Interviewer: The target is a pentapeptide repeat-containing protein, with this sequence: MARQSRPAPSSRDQSAPRLDPLRLDGLDTGFAGDIEPGGRTEGLTFEGTDLAGLALEGTTFAECSFRDVAAHDADLRSASFLDCRLERLGAPRLAAPRSRWRGVEVEASRIGSAELYDGEFRGVVLRGCKLGYVNLRGASLQDVLFADCAIDELDLGGATATRVAFEDTTVESLDVTHASLTDVDVRGARLHRVAGVDGLRGAILSSRQAVELAELMAAQLGIDVRD

The starting binder is: MTVRGTLRFELDGEIEEATLEQVDLVLVADWELSAEEADEEYLEELEAVAEELRGKEREGVDDEGRVYLARPFAFVFPGSLYLNFRLRKIR

Folding the sequences together gives this model.
């Protein structure tokens, strides 16, 4: 018997991230020396490239693929990644504050600390990633999916997020203090701690999650829960 | 990112020094144990150490005597064990 086909997506599910497939065709082989710091680099595949410590502030990567790339302490302040694929990226620290990510897929990557505060994210998928501390404070997220990820801390403090979803993803600690959320669907996330529960306004929970968080929400309202 | 000095903390009975940094409104500290050998057996040992440390808060003290609770995020990369600490001042 063939596998049961998935139900067609509901045409009325306006809460789901709107993601366009990434198509990267005809890329030439790139080397670190091909990168124009502060300029625009496009149409290249970087394989096994060591970007660690490079000064790449303000650099734009367009239609690029990165495979087995090391980016520890590369200076990516205000960098832009437009229509890029990053596969097996290794970065104990990814230093990309105020960076811009549009049409990006990050797959099978390990990042210890992702410094992404004040960044902009549109149409971004992270799949199969192991992430330590993800600093998205003050960031703007639109149409973002975390799939098959393990995240130790996701910090959305002061962030604005619209249509963000999780699939088969663990988030040990979620901070939504002062966040502004619209259609942030956490039903596919396993959450263990949540800080700033008032910031969950605009999130989508399952009934099971609502029960699991009930005592935390009651405590924030000053309700004393006893047996 | 702005380097702010050194965070001293205890690991396995030894005093270690992490680089204390200000990242926007958040204080963090970074510490790395580098190894010149990266054979498979050593990497397995580092993964076990990383798992033992993950999430287990400890006290750290900066150059001016300020005390923090430091929560580690531990990761193994080829040839190193990396600890990033999220800091919260307590004294």
């Amino acid at each position: 018997m063939a596998r049961q086909s998935r139900p067609a997506p509901s045409s009325r599910d306006q809460s789901a991230p709107r993601l366009d497939p990434l198509r990267l065709d005809g890329l030439d082989t790139g080397f670190a020396g091909d990168i124009e710091p502060g300029g625009r680099t496009e149409g290249l595949t970087f394989e096994g490239t060591d970007l660690a410590g490079l000064a790449l502030e303000g650099t734009t990567f367009a239609e690029c693929s990165f495979r087995d790339v090391a980016a520890h302490d590369a200076d990516l302040r205000s960098a832009s990644f437009l229509d890029c694929r990053l596969e097996r990226l290794g970065a104990p620290r990814l230093a990309a504050p105020r960076s811009r990510w549009r049409g990006v897929e990050v797959e099978a990557s390990r990042i210890g600390s992702a410094e992404l505060y004040d960044g902009e994210f549109r149409g971004v998928v992270l799949r199969g990633c192991k992430l330590g501390y993800v600093n998205l404070r003050g960031a703007s997220l639109q149409d973002v999916l975390f799939a098959d990820c393990a995240i130790d801390e996701l910090d959305l403090g002061g962030a604005t997020a619209t249509r963000v979803a999780f699939e088969d993803t663990t988030v040990e600690s979620l901070d939504v203090t002062h966040a502004s959320l619209t259609d942030v669907d956490v039903r596919g996330a396993r959450l263990h701690r949540v800080a700033g529960v008032d910031g969950l306004r605009g999130a989508i929970l399952s009934s099971r999650q609502a029960v699991e968080l009930a005592e935390l929400m009651a405590a924030q309202l000053g309700i004393d829960v006893r047996d | 990112m702005t380097v702010r000095g050194t965070l001293r903390f205890e690991l396995d009975g030894e005093i270690e020094e992490a680089t204390l940094e200000q990242v926007d409104l958040v204080l963090v500290a970074d510490w790395e144990l580098s190894a010149e050998e990266a054979d498979e057996e050593y990497l397995e040992e580092l993964e076990a150490v990383a798992e033992e440390l993950r999430g287990k808060e400890r006290e750290g003290v900066d150059d001016e005597g300020r005390v923090y609770l430091a929560r580690p995020f531990a990761f193994v990369f080829p040839g190193s064990l990396y600890l990033n600490f999220r800091l919260r001042k307590i004294r």

All structures and effects here are computed, with each design judged at its predicted interface rather than measured.

In the first trial, what does the binder replacement E47P do to the strength of the complex?

Designer: It is predicted to weaken it. Proline can disrupt a helix, and this position lies in the binder's first. But neither version has a reliable pose, so contacts offer no explanation.

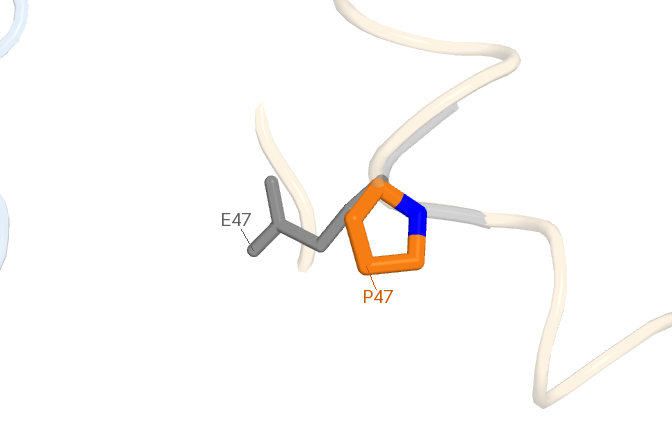
E47P is shown with the old binder laid onto the new pose and no target residue near enough to draw; close-ups use gray for old side chains, orange for new and blue for the target. These views use one predicted model apiece and draw its polar contacts as dashes; only those that persist from model to model count as bonds in the text.

Interviewer: Compared with the reference, still the starting design, does Y82M improve binding?

Designer: No, predicted binding declines. A flexible side chain replaces an aromatic ring on the binder's sixth strand, and the pose remains uncertain.

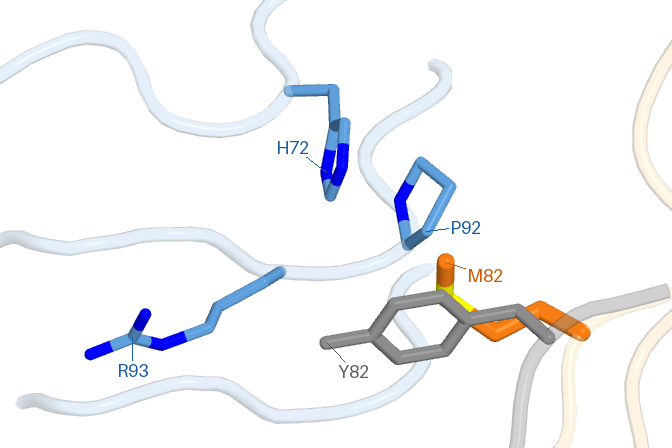
Y82M is shown with target H72, P92 and R93.

Interviewer: Would E47Y make the binder worse or better?

Designer: Worse, in the prediction, again without a dependable pose. Tyrosine also fails here, so proline's backbone constraint may not be the whole story.

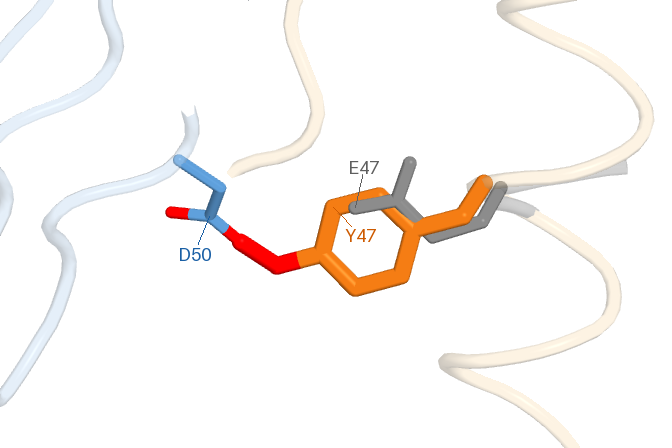
E47Y is shown with target D50, the old binder laid onto the new pose.

Interviewer: What do M1L, E47Q, R54Y and Y82N do together?

Designer: They weaken the modelled complex. They span two loops, the first helix and the sixth strand, and with the docking unresolved I can't single one out.

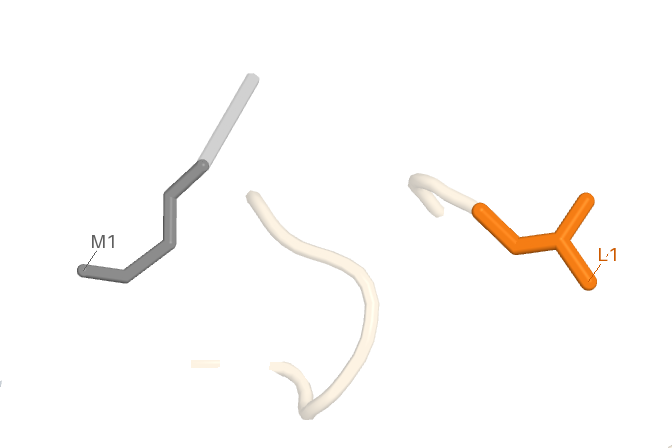
M1L is shown with the old binder laid onto the new pose and no target residue within drawing range.

Interviewer: Does combining E47K, F75Y, Y82H and R86M improve on the reference?

Designer: No, computed binding falls. The helix position reverses charge and three strand positions change chemistry, but no trustworthy pose emerges to show which matters.

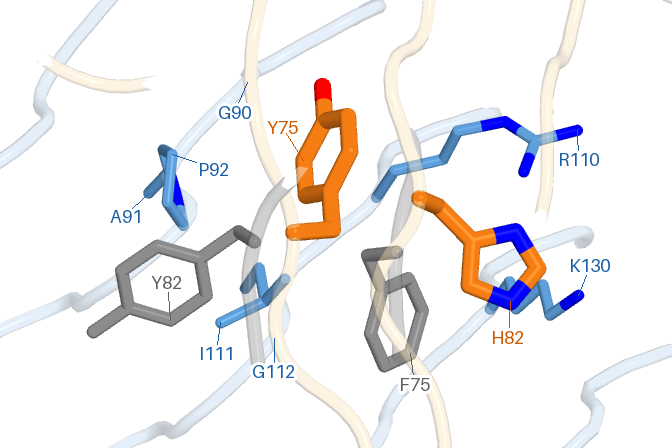
F75Y and Y82H are shown with target residues including P92, I111 and K130.

Interviewer: Would N84E hurt or help?

Designer: It is expected to hurt. It adds a negative charge to the sixth strand, though the binder's placement is too doubtful to identify a clash.

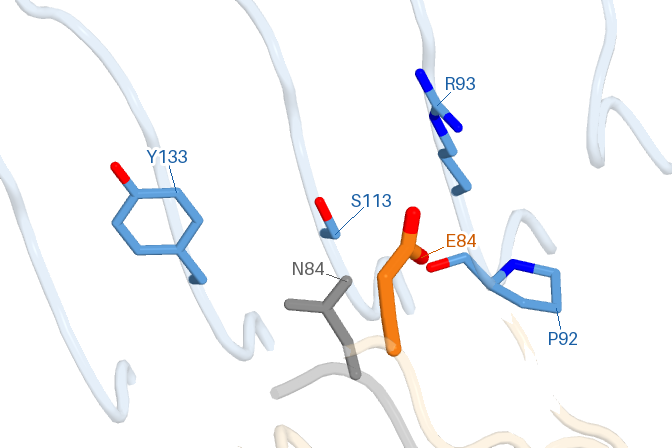
N84E is shown with target P92, R93, S113 and Y133.

Interviewer: How does F75K affect the complex?

Designer: It is predicted to weaken it. The fifth strand trades a hydrophobic ring for a charged chain, with the pose still unsettled.

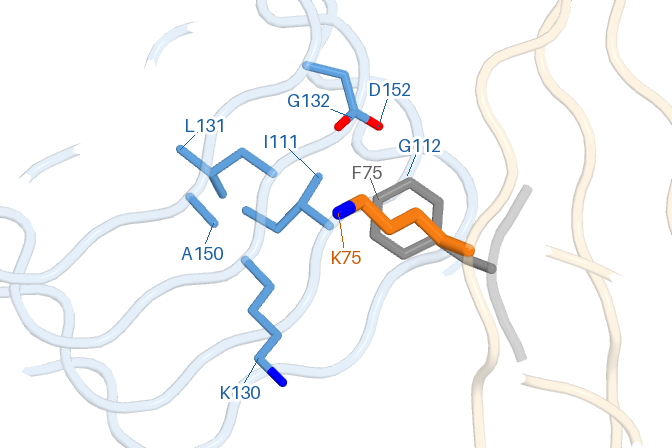
F75K is shown with target residues including I111, K130 and D152.

Interviewer: Does V76P improve binding?

Designer: No, predicted binding is on a par. Proline removes a backbone hydrogen-bond donor from the fifth strand, but neither version docks convincingly. The starting design remains the reference.

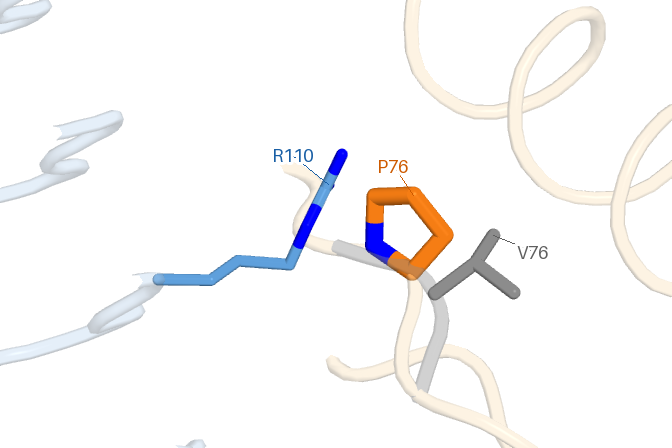
V76P is shown with target R110.

Interviewer: Would G79P make it worse or better?

Designer: Far better, by prediction, and it becomes the reference. There is now a credible pose, yet binder P79 makes no consistent contact with the target. I infer that replacing flexible glycine stiffens this loop and helps position the fifth and sixth strands on either side.

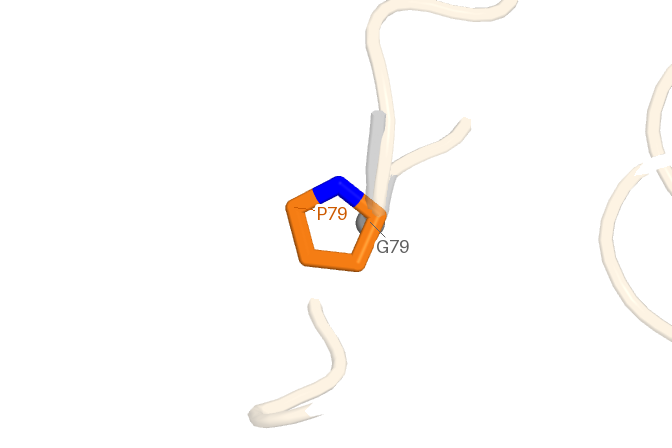
G79P is shown with no target residue close enough to draw.

Interviewer: What does E21R do to the complex?

Designer: It greatly strengthens it in the model, and is carried forward. On the binder's second strand, E21 forms a salt bridge with target R93. R21 instead lies against R93, despite their like charges, and bridges to target E115. Binder D30 also pairs with R93, which may make the glutamate dispensable.

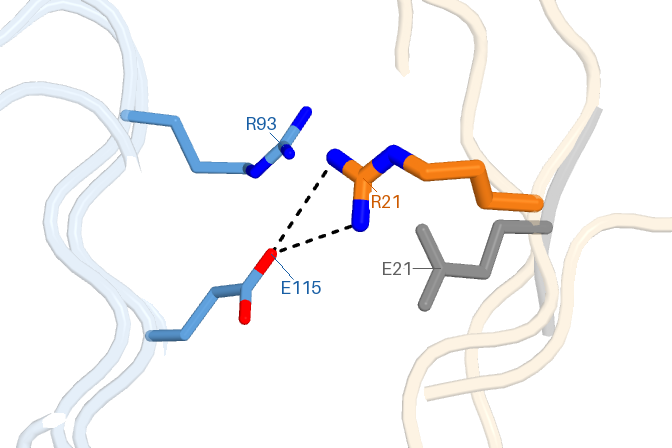
E21R is shown with target R93 and E115.

Interviewer: Does D30W improve on this new reference?

Designer: No, predicted binding drops sharply. Tryptophan on the third strand rests against target R93 but cannot keep aspartate's salt bridge. Binder R21 loses its packing on R93 and its bridge to target E115, and binder F77 leaves target I111. A new hydrogen bond from binder N84 to the backbone of target P92 doesn't compensate. The acid probably helps the two arginines sit together.

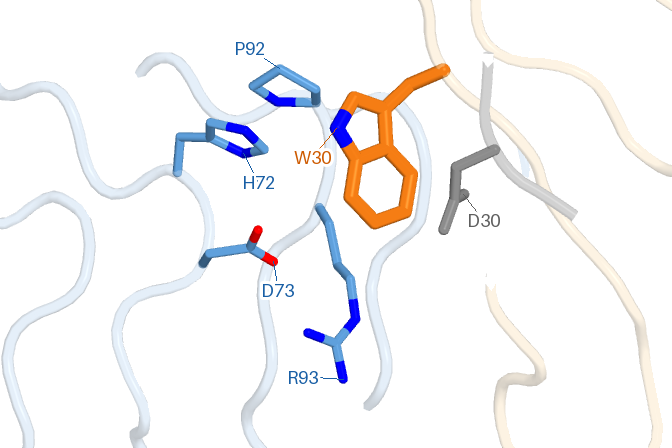
D30W is shown with target H72, D73, P92 and R93.

Interviewer: Would R21Y, F77M, Y82W and R86I together hurt or help?

Designer: They are predicted to hurt badly, and the pose shifts. Binder Y21 hydrogen-bonds to target R93 but lacks the E115 bridge. Binder F77 covers target G90, A91, P92, R110 and I111, whereas methionine reaches only G90. Binder W82 keeps the contact with target P92. Binder I86 still touches target Y133 but gives up arginine's bridges to target E153 and D155. Both packing and charge pairing suffer, so no single replacement takes the blame.

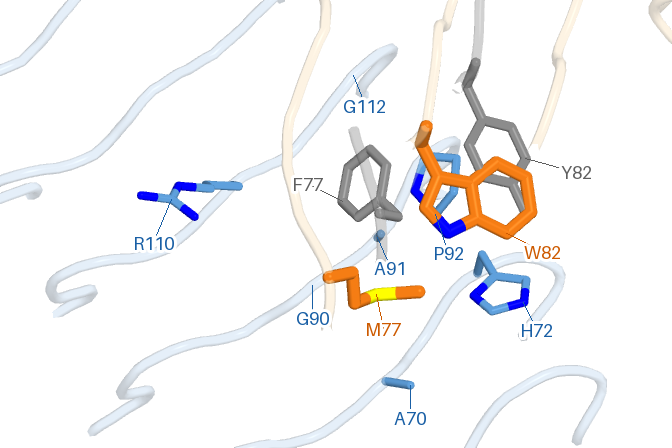
F77M and Y82W are shown with target residues including G90, A91, P92 and R110.

Interviewer: What does F73Y do?

Designer: It weakens the predicted complex. Either ring, on the fifth strand, lies against target G132, Y133, D152 and E153. The added hydroxyl hydrogen-bonds to E153, while binder R86 stops packing against that residue. The new bond may come at the expense of a better arrangement.

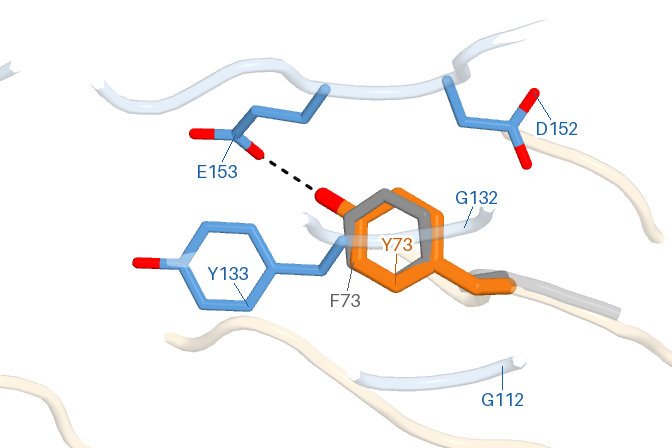
F73Y is shown with target residues including Y133, D152 and E153.

Interviewer: Does F77Y bind better than the reference?

Designer: No, computed binding is much poorer. Tyrosine hydrogen-bonds to the backbone of target V69 and R88 and packs against L89 and G90, abandoning most of phenylalanine's patch. The binder moves, and its R21 loses the bridge to target E115. The hydroxyl seems to draw the ring out of its place.

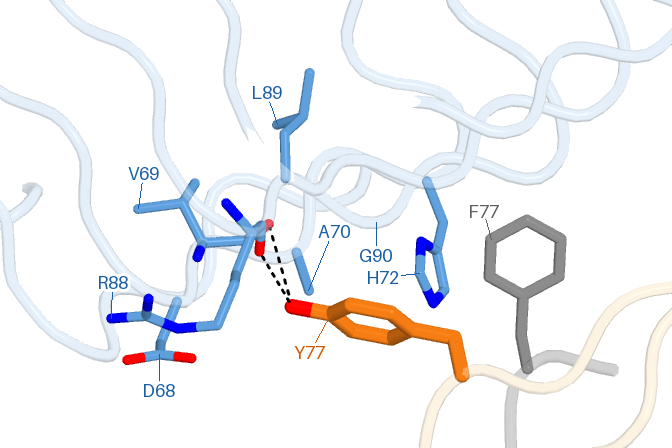
F77Y is shown with target residues including V69, R88, L89 and G90.

Interviewer: Would R54A be worse or better?

Designer: Far worse, in the model. This binder loop arginine forms salt bridges with target D152 and E172, while alanine holds no lasting contact. The pose shifts and binder V23 and D24 leave target Y117, suggesting that the arginine anchors the overall orientation.

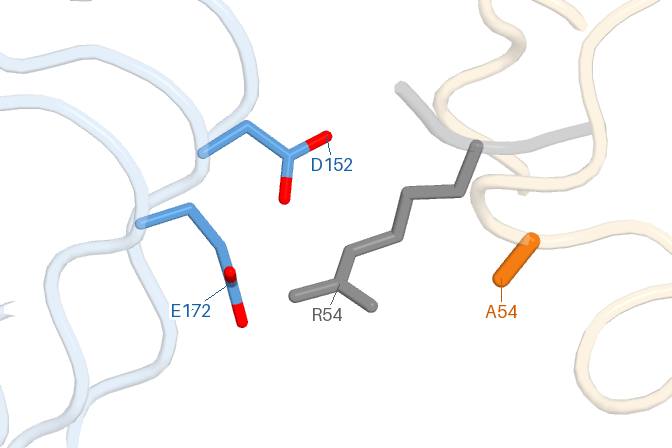
R54A is shown with target D152 and E172.

Interviewer: And what does R54H do?

Designer: It is predicted to weaken the complex, though less than alanine. Histidine touches and hydrogen-bonds to target D152, but both salt bridges go, as does the one between binder R71 and target E153. Shorter and mostly neutral, it appears to be only a partial substitute.

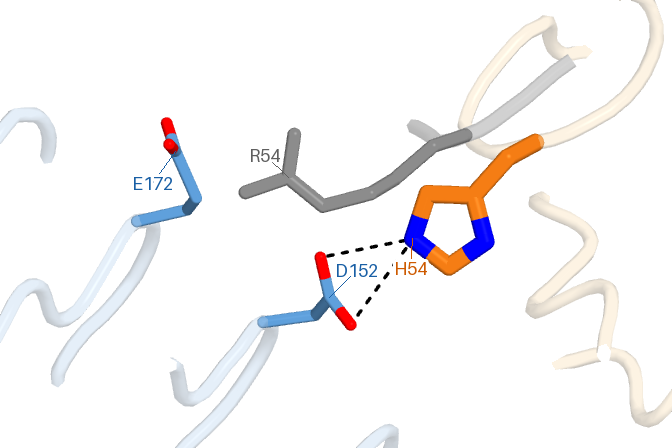
R54H is shown with target D152 and E172.

Interviewer: Do V23A, D24N, L25E and L43I together improve binding?

Designer: Yes, predicted binding improves, making this the reference. Binder A23, on the second strand, keeps valine's contact with target Y117 but not with E115. In the adjoining loop, N24 hydrogen-bonds to target D118, where aspartate faced a like charge. E25 forms a salt bridge with target R137, where leucine had no regular partner. Helix position 43 has no stable target contact either way.

Binder V26 also gains contact with target R137, and binder R86 bridges to target D175, while binder F75 and F77 lose touch with target R110 and I111, respectively. Better charge matching is a plausible cause, but no replacement is tested alone.

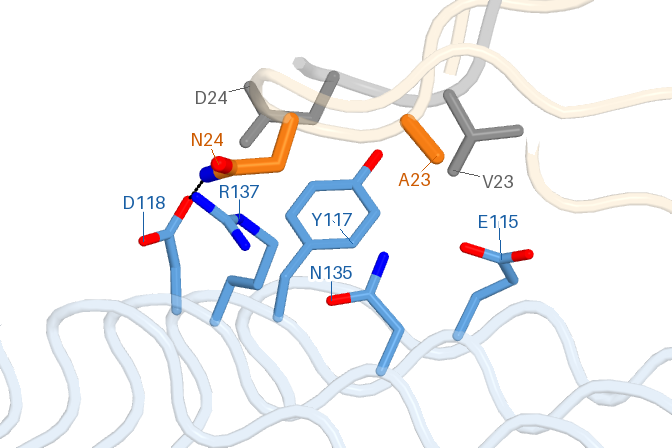
V23A and D24N are shown with target residues including Y117, D118 and R137.

Interviewer: Would N84M hurt or help?

Designer: It is expected to hurt. Methionine keeps asparagine's contact with target S113 and reaches target Y133, as binder V26 now does too, but binder A23 loses target Y117. The longer chain may displace its neighbours, though the contacts don't settle it.

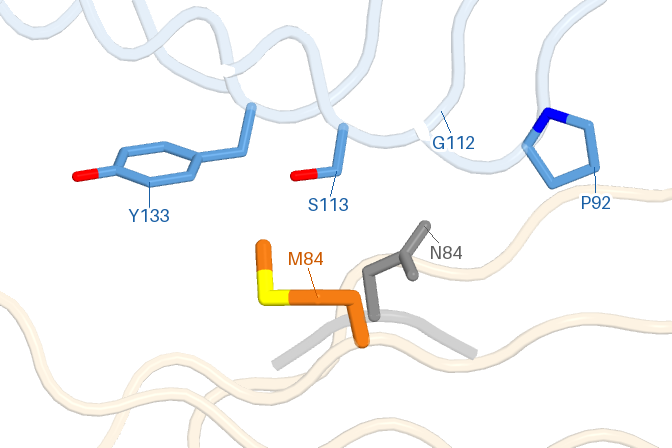
N84M is shown with target P92, G112, S113 and Y133.

Interviewer: Which design is best overall?

Designer: The one carrying G79P, E21R, V23A, D24N, L25E and L43I. It is predicted to bind far better than the start, with a confidently modelled interface. Its sequence is: MTVRGTLRFELDGEIEEATLRQANEVLVADWELSAEEADEEYIEELEAVAEELRGKEREGVDDEGRVYLARPFAFVFPPSLYLNFRLRKIR

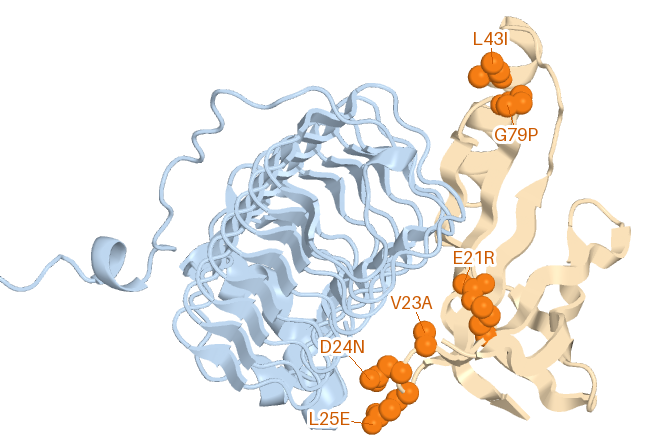
The whole final complex is shown with the target pale blue, the binder pale orange and side chains that differ from the start as orange spheres.

Interviewer: What does this target want from a binder?

Designer: The predictions favor hydrophobic rings laid across its strands. Binder F73 covers target G132 and Y133, F75 covers I111, G112 and K130 to G132, and F77 covers G90 to P92 and R110. Binder Y82 rests on target P92, the V76 backbone bonds to target R110, and proline at binder 79 seems to support this region.

Around that, they favor matched charges: binder R54 beside target D152, binder R71 and R86 at the acidic patch around target E153, and binder D30 and E25 opposite target R93 and R137. Neutral binder N24 suits target D118. Arginine is preferred to glutamate at binder 21, although its bridge to target E115 is absent from the final model, as are the bridges from R54.

They argue against hydroxyls on the rings at binder 73 and 77, alanine or histidine at 54, tryptophan at 30, and glutamate or methionine in place of N84. An extra hydrogen bond or a larger side chain tends not to pay in these models when existing contacts are lost.